# Nanobody contacts with ribosomal protein bS20

The target is bS20 from Chlamydiota, a protein of the small ribosomal subunit. Its binding site is a helical surface that mixes charged, polar and hydrophobic side chains, and the binder is a 115-residue nanobody (VHH). All structures and effects on binding are computed, and none has been checked by experiment.

Target sequence: MISPSNKTLTQKIFMTEEKKKNKRPTAQKRDIRNEKRRVINKSFKSEVRTTMRTFEGAWKNQDKEKTEEILKMVYRMVDKCVKRGIYKPNKAARIKATAYAQCAALAS

Starting nanobody: QVQLQESGGGLVQAGGSLRLSCAVSGITFRKYIMYWYRQAPGKQRELVAIINSMGYTEYADSAKGRFTISRDNTKNTVYLQMDNLKPEDTAVYYCNAFNADGNYWGQGTQVTVSS

Co-folded model of the target and the binder:
């Protein structure tokens, strides 16, 4: 019995393989999203470090105004890192406490 | 040689808008916190807006909702969009670049808001 479904199934399998090859970008899209997320989180960490260095520069120059304004940024950025799961809350608390103590040590 | 050059100031009627620009050269711009300050005659210089290298912003209370700071790291330029301007916004506006390596100021641009 000649089954037309054998030849049609072969065409379906071939079309499915082409569709499968065309859906290979779906796995690549997932990998791209994962790498993009990793780069964004690394960038957040790097920016916190850079902001802390700038804070320390203002603090060393005894520039109370800039030190206080940068402290606000440190708080916001460190809290964002906790929200994104980049920092644990205890790490964030230590960074804030250290920066606050440095700022409070400036001459009033 | 580090240069910060403000532009875009001028005379505008109350309720109007201006966009200030500050073109920066001689530093690695993307690593600096950028500031706008202003100083009216007979007053102390005051902070207007801050933007860091990631685009996080802070505003003085007098600027919130009316002013928007932004930056373009490919053009080494920071902007201040000022909307709904009021006579009390009249001042010289200064661009400032600050980080652990340096603290640089522009010469300022005059903004005058008439009633």
């Amino acid at each position: 019995m000649i089954s037309p479904s054998n030849k049609t199934l072969t065409q379906k399998i071939f079309m499915t393989e082409e569709k499968k090859k065309n859906k290979r970008p779906t796995a690549q899209k997932r990998d791209i999203r994962n790498e993009k997320r990793r780069v964004i989180n690394k960038s957040f960490k790097s920016e916190v470090r850079t902001t802390m260095r700038t804070f320390e520069g203002a603090w060393k120059n005894q520039d109370k105004e800039k030190t206080e304004e940068i402290l606000k940024m440190v708080y916001r950025m460190v809290d964002k890192c906790v929200k994104r799961g980049i920092y644990k809350p205890n790490k964030a608390a230590r960074i804030k406490a250290t920066a606050y103590a440095q700022c409070a040590a400036l001459a009033s | 040689q580090v240069q910060l050059q403000e532009s875009g100031g001028g005379l505008v009627q109350a309720g109007g808008s201006l966009r200030l620009s500050c073109a920066v050269s001689g530093i690695t711009f993307r690593k600096y916190i950028m500031y706008w300050y202003r100083q009216a005659p007979g007053k102390q210089r005051e902070l207007v807006a801050i933007i860091n290298s990631m685009g996080y912003t802070e505003y003085a209370d007098s600027a919130k909702g009316r002013f928007t700071i932004s930056r373009d790291n490919t053009k080494n330029t920071v902007y201040l969009q000022m909307d709904n301007l009021k006579p009390e916004d009249t001042a010289v506006y200064y661009c400032n670049a600050f980080n652990a390596d340096g603290n640089y100021w522009g010469q300022g641009t005059q903004v005058t808001v008439s009633s």

Residues are numbered sequentially along each chain, rather than by an antibody scheme. The site lies between target S43 and K80, and mutations always refer to the nanobody. Each variant is made from the running best, initially the starting sequence, and compared with it.

## CDR3 and the end of CDR2

The predicted effect of N103→V on binding is unfavorable. N103, in CDR3, only grazes target K66, and the valine variant has no reliable pose. So marginal a contact does not explain the result, though a β-branched residue may suit the loop poorly.

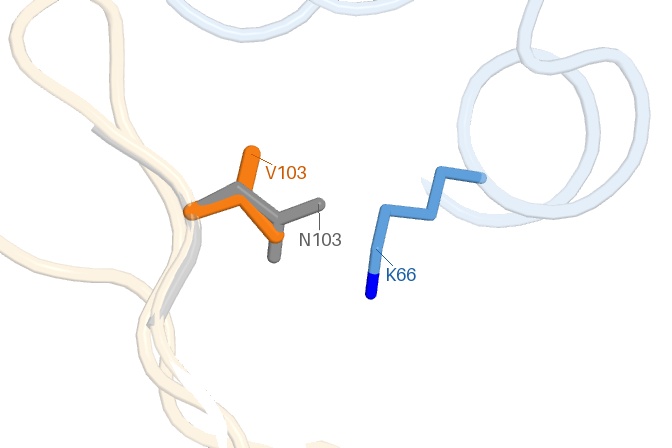
N103→V is overlaid on the earlier pose near target K66, with the old side chain gray, the new one orange and target residues blue. These views use one predicted model apiece and draw its polar contacts as dashes; the text follows the consensus of the predictions, so the two can differ.

The modeled complex suggests that F98→R loosens binding. The CDR3 phenylalanine rests against target T54, A58, K66 and I70, whereas the arginine variant cannot be placed with confidence. A flexible cation is probably a poor substitute for a broad ring on this largely nonpolar patch, especially beside a lysine.

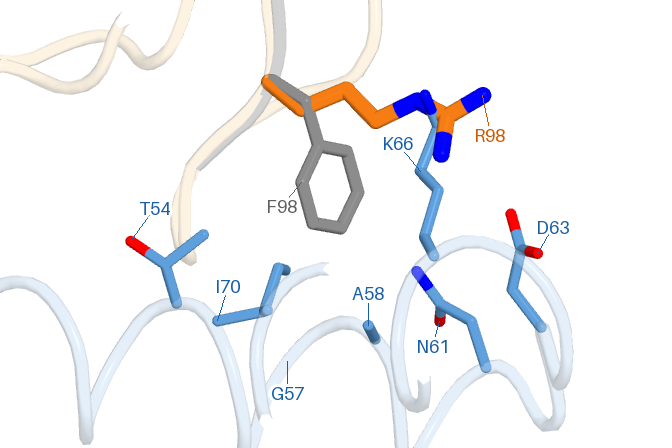
F98→R is overlaid on the earlier pose near target T54, A58, K66 and I70.

The Y56→F variant is predicted to be a stronger binder than the running best. In CDR2, tyrosine packs against target M77, while phenylalanine contacts both M77 and R76. Removing the hydroxyl may let the ring settle against these long side chains without burying a polar group. Y56→F is carried forward.

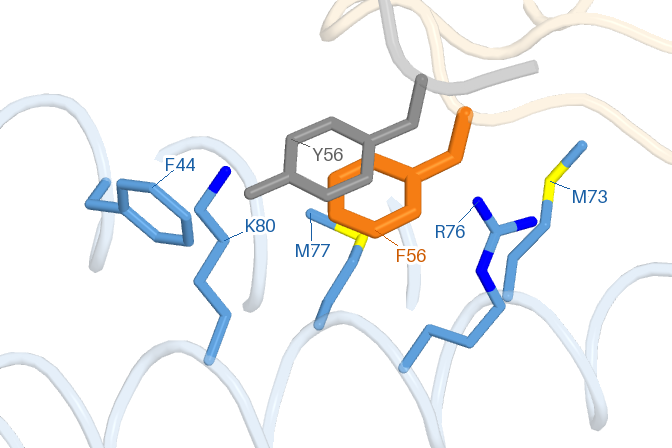
Y56→F is shown with target F44, M73, R76, M77 and K80.

For E58→K, the computed effect on binding is strongly unfavorable. E58 of CDR2 forms a salt bridge with target R76 and lies against K72 and M73, although the like-charged E69 is close. No dependable pose emerges with lysine. Charge reversal removes the bridge and presumably sets a cation against target K72 and R76.

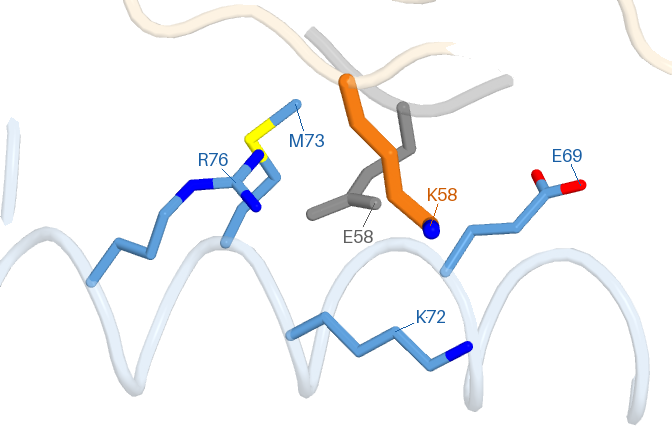
E58→K is shown with target E69, K72, M73 and R76.

Modeling indicates that N96→D weakens binding. The CDR3 asparagine hydrogen-bonds to target K66, and the aspartate variant has no well-defined pose. An acid might seem a natural partner for lysine, but the cost of stripping water from a carboxylate may outweigh the attraction.

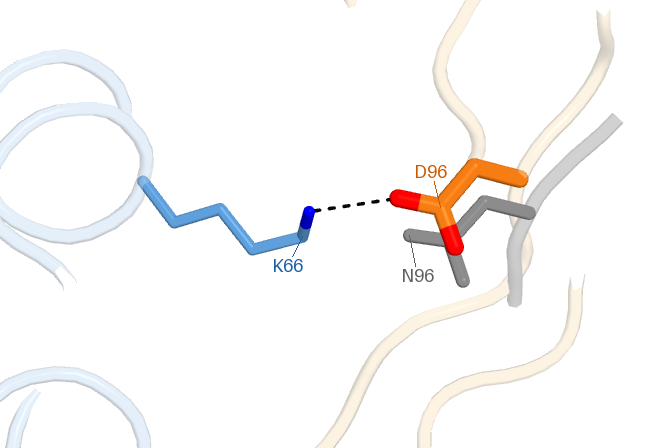
N96→D is shown with target K66.

The F98→V variant is expected to be a much weaker binder. The ring that covers target T54, A58, K66 and I70 is lost, and the pose becomes uncertain. Valine is hydrophobic but short, so this result and the arginine one together suggest that the patch needs a large nonpolar surface.

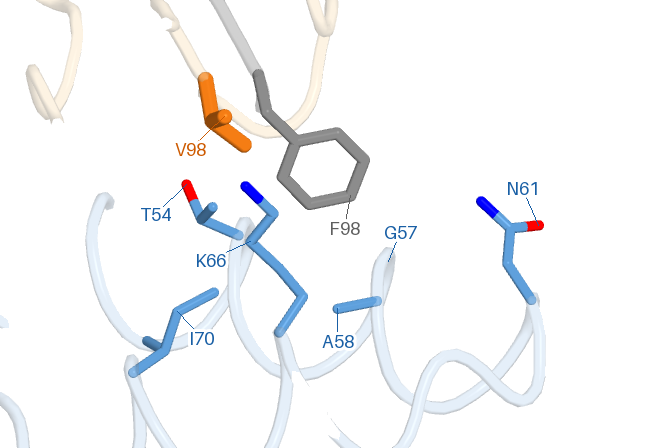
F98→V is shown with target T54, A58, K66 and I70.

## Contacts across the three CDRs

The predicted effect of I50→R is highly unfavorable. I50, at the start of CDR2, packs against target E69 and M73, and the arginine variant yields no trustworthy pose. Although E69 offers an opposite charge, a long, charged side chain probably fits badly in the space beside the methionine.

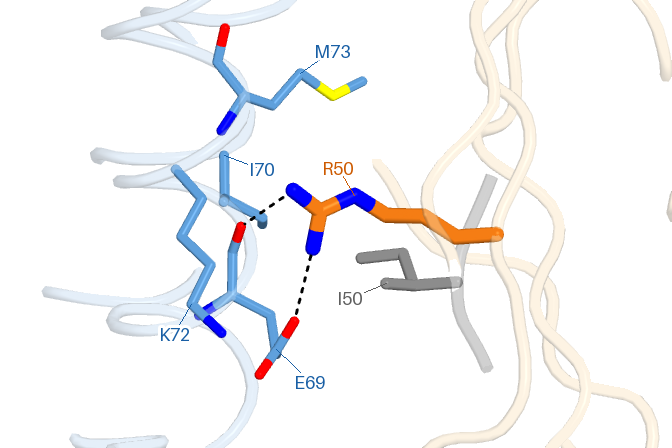
I50→R is shown with target E69, I70, K72 and M73.

The modeled complex suggests that M54→H leaves binding essentially unchanged. The CDR2 methionine touches target F44, E47 and M77. Histidine retains only E47, while nanobody Y35 gains contact with target E69. Either the lost packing matters little or the gain offsets it, and the running best keeps methionine.

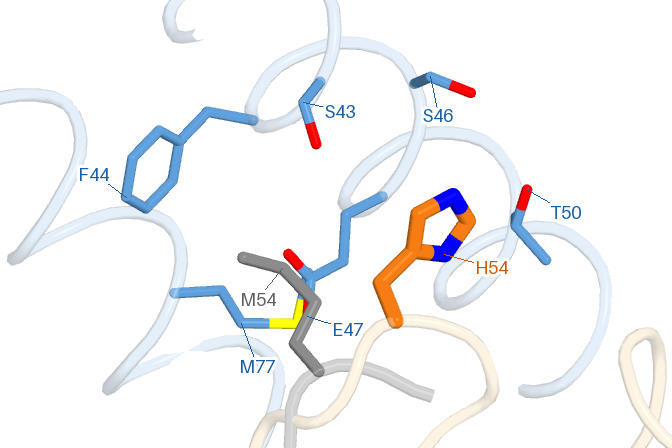
M54→H is shown with target S43, F44, E47 and M77.

The Y32→F variant is a stronger binder in the predictions. Neither residue at this CDR1 position makes sustained contact with the target, so the contacts do not account for the gain. An indirect effect on the loop is possible, since neighboring I33 packs against target T54 and I70. Y32→F joins Y56→F in the running best.

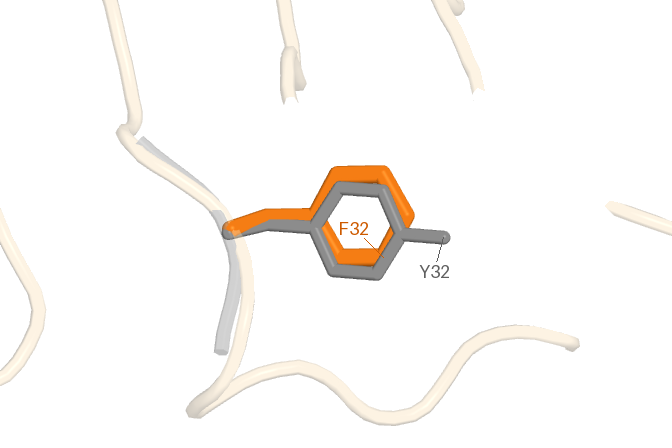
Y32→F is shown with no target residue close enough to be drawn.

For N96→E, the computed effect is strongly unfavorable. The asparagine that hydrogen-bonds to target K66 is again replaced by an acid, and again no reliable pose results. Both variants point to a preference for the neutral amide, and the extra length of glutamate may add crowding.

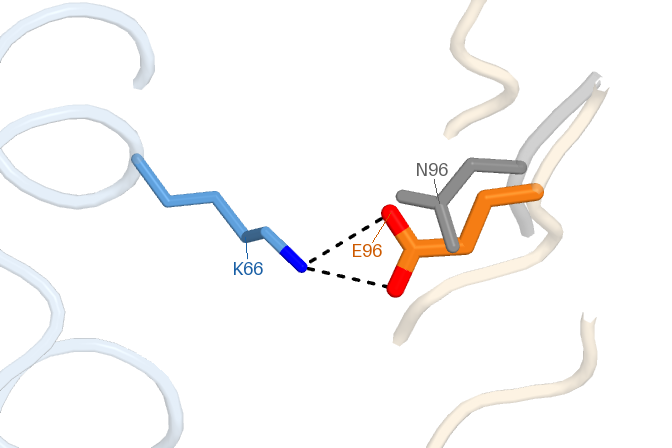
N96→E is shown with target K66.

Modeling suggests that E58→T loosens binding. Threonine only brushes target M73 and R76, giving up the salt bridge to R76 and the packing against K72. It also removes the like charge near target E69, but that relief appears insufficient. As with lysine, loss of the bridge is a plausible cause.

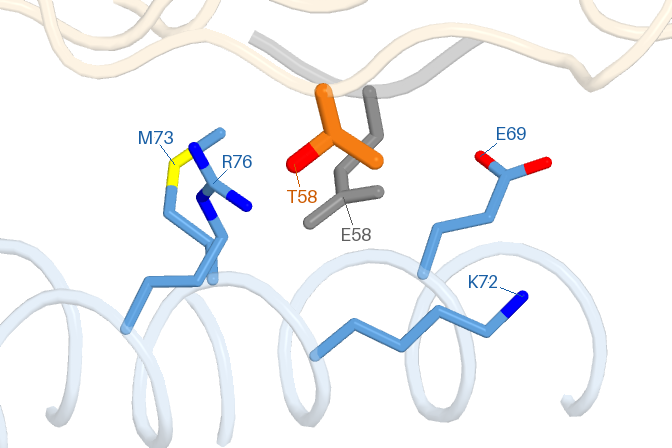
E58→T is shown with target E69, K72, M73 and R76.

## CDR2 against the target helices

The N52→D variant is predicted to be a weaker binder. Both side chains pack against target M73, but the surrounding contacts change. Nanobody M54 trades target S43 for M77, and nanobody F56 loses target F44 and M77. A negative charge near target E47 may displace this part of CDR2.

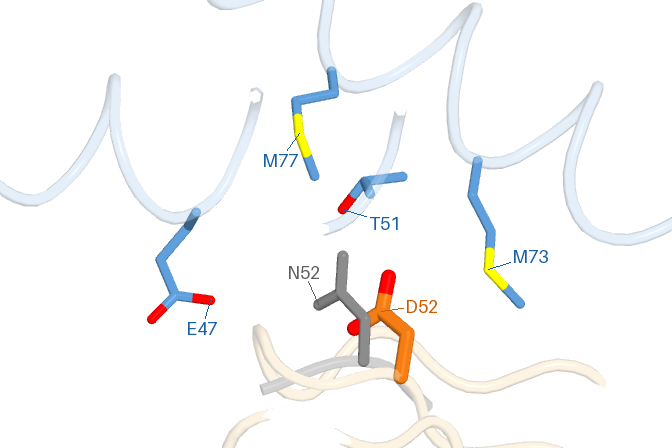
N52→D is shown with target E47, T51, M73 and M77.

The expected effect of F56→E on binding is unfavorable. In the running best, the ring lies against target F44, R76, M77 and K80. Glutamate forms salt bridges with R76 and K80 but loses F44 and M77. Nanobody L47 and I50 also lose target E69 and M73, respectively, and nanobody M54 shifts from target S43 to M77. Exposed ion pairs apparently cannot replace the aromatic packing.

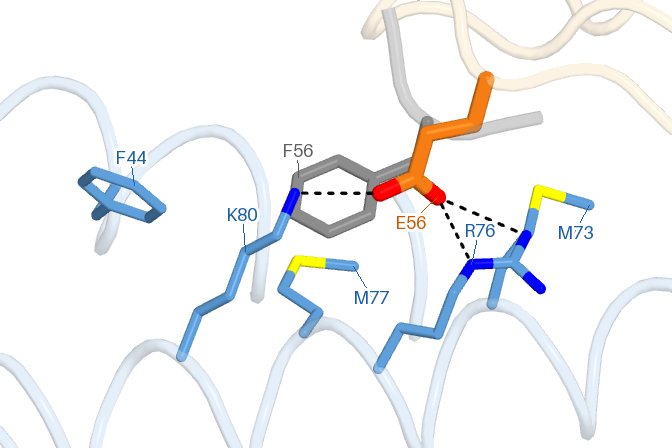
F56→E is shown with target F44, R76, M77 and K80.

The modeled complex suggests that S53→D greatly loosens binding. Serine hydrogen-bonds to target E47, whereas aspartate places a like charge beside it. Nanobody Y37 gains a hydrogen bond to target E69, and nanobody M54 loses target S43. Exchanging a hydrogen bond for repulsion is the likely source of the penalty.

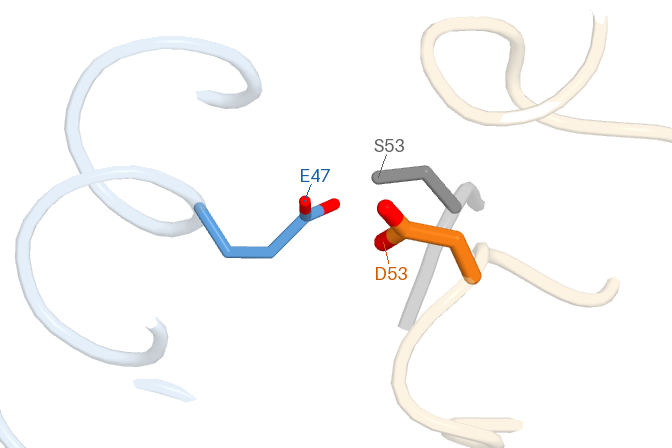
S53→D is shown with target E47.

The I50→L variant is predicted to be a much stronger binder. Leucine packs against the same target residues as isoleucine, E69 and M73, and the differences arise elsewhere. Nanobody L47 reaches target E65, and nanobody N52 gains packing against target E47 and a hydrogen bond to target T51, while F98 loses target I70. Moving the branch point outward may seat CDR2 better while keeping the position nonpolar. I50→L is carried forward.

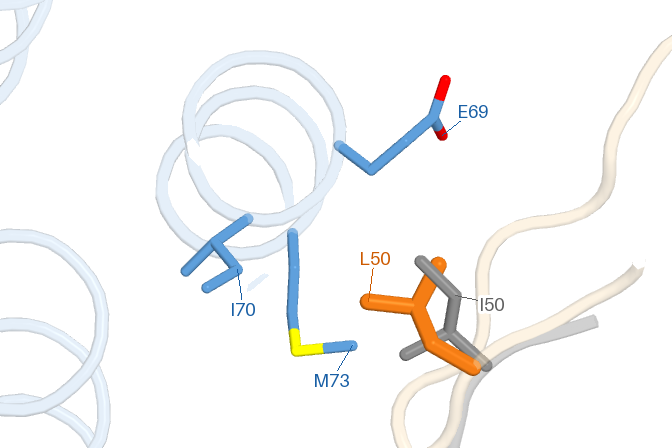
I50→L is shown with target E69, I70 and M73.

For N52→F, the computed effect is strongly unfavorable. Phenylalanine keeps target M73 but loses the contact with E47 and the hydrogen bond to T51. Nanobody F98 regains target I70, but L47, L50 and F56 lose target E65, M73 and R76, respectively. Taken with the aspartate result, this suggests that the position suits a small, neutral, polar residue.

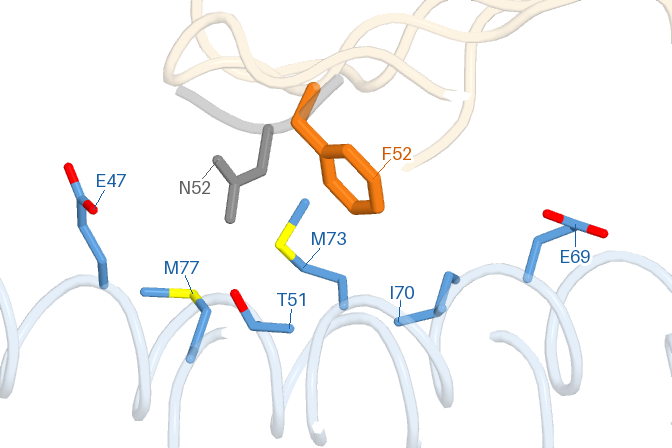
N52→F is shown with target E47, T51, M73 and M77.

Modeling indicates that I51→T makes no appreciable difference to binding. Both residues make only glancing contact with target M73, which probably explains the tolerance. The running best keeps isoleucine.

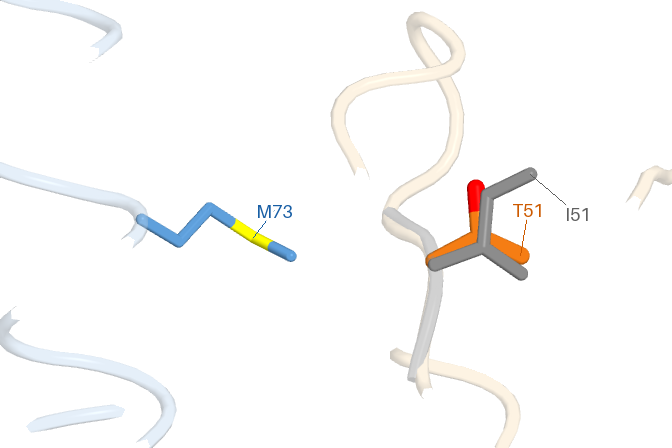
I51→T is shown with target M73.

## The whole interface

The best design overall carries Y32→F + I50→L + Y56→F. It is predicted to bind far better than the starting nanobody, and its interface is modeled with confidence.

Final nanobody: QVQLQESGGGLVQAGGSLRLSCAVSGITFRKFIMYWYRQAPGKQRELVALINSMGFTEYADSAKGRFTISRDNTKNTVYLQMDNLKPEDTAVYYCNAFNADGNYWGQGTQVTVSS

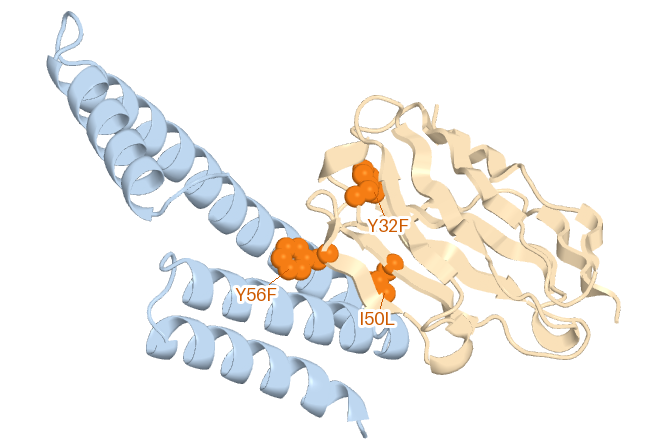
The final complex is shown with the target pale blue, the nanobody pale orange and the side chains of Y32→F + I50→L + Y56→F as orange spheres.

The predictions favor nonpolar packing at three nanobody positions. These are leucine at 50 against target E69 and M73, phenylalanine at 56 against target F44, M73, R76, M77 and K80, and phenylalanine at 98 against target T54, G57, A58 and K66. Phenylalanine is also preferred to tyrosine at 32, without direct contact.

The favored polar partners are nanobody N52 for target T51, S53 for target E47, N96 for target K66 and E58 for the salt bridge to target R76. Asparagine is also preferred to valine at 103, while positions 51 and 54 tolerate the substitutions tried.

The predictions argue against acids at nanobody positions 52, 53, 56 and 96, and against cations at 50, 58 and 98. They also disfavor a bulky ring at 52 and short side chains at 58 and 98. On this highly charged target, a nearby opposite charge is not enough to justify a mutation, and the modeled gains come from small changes in shape and polarity that preserve the existing polar contacts.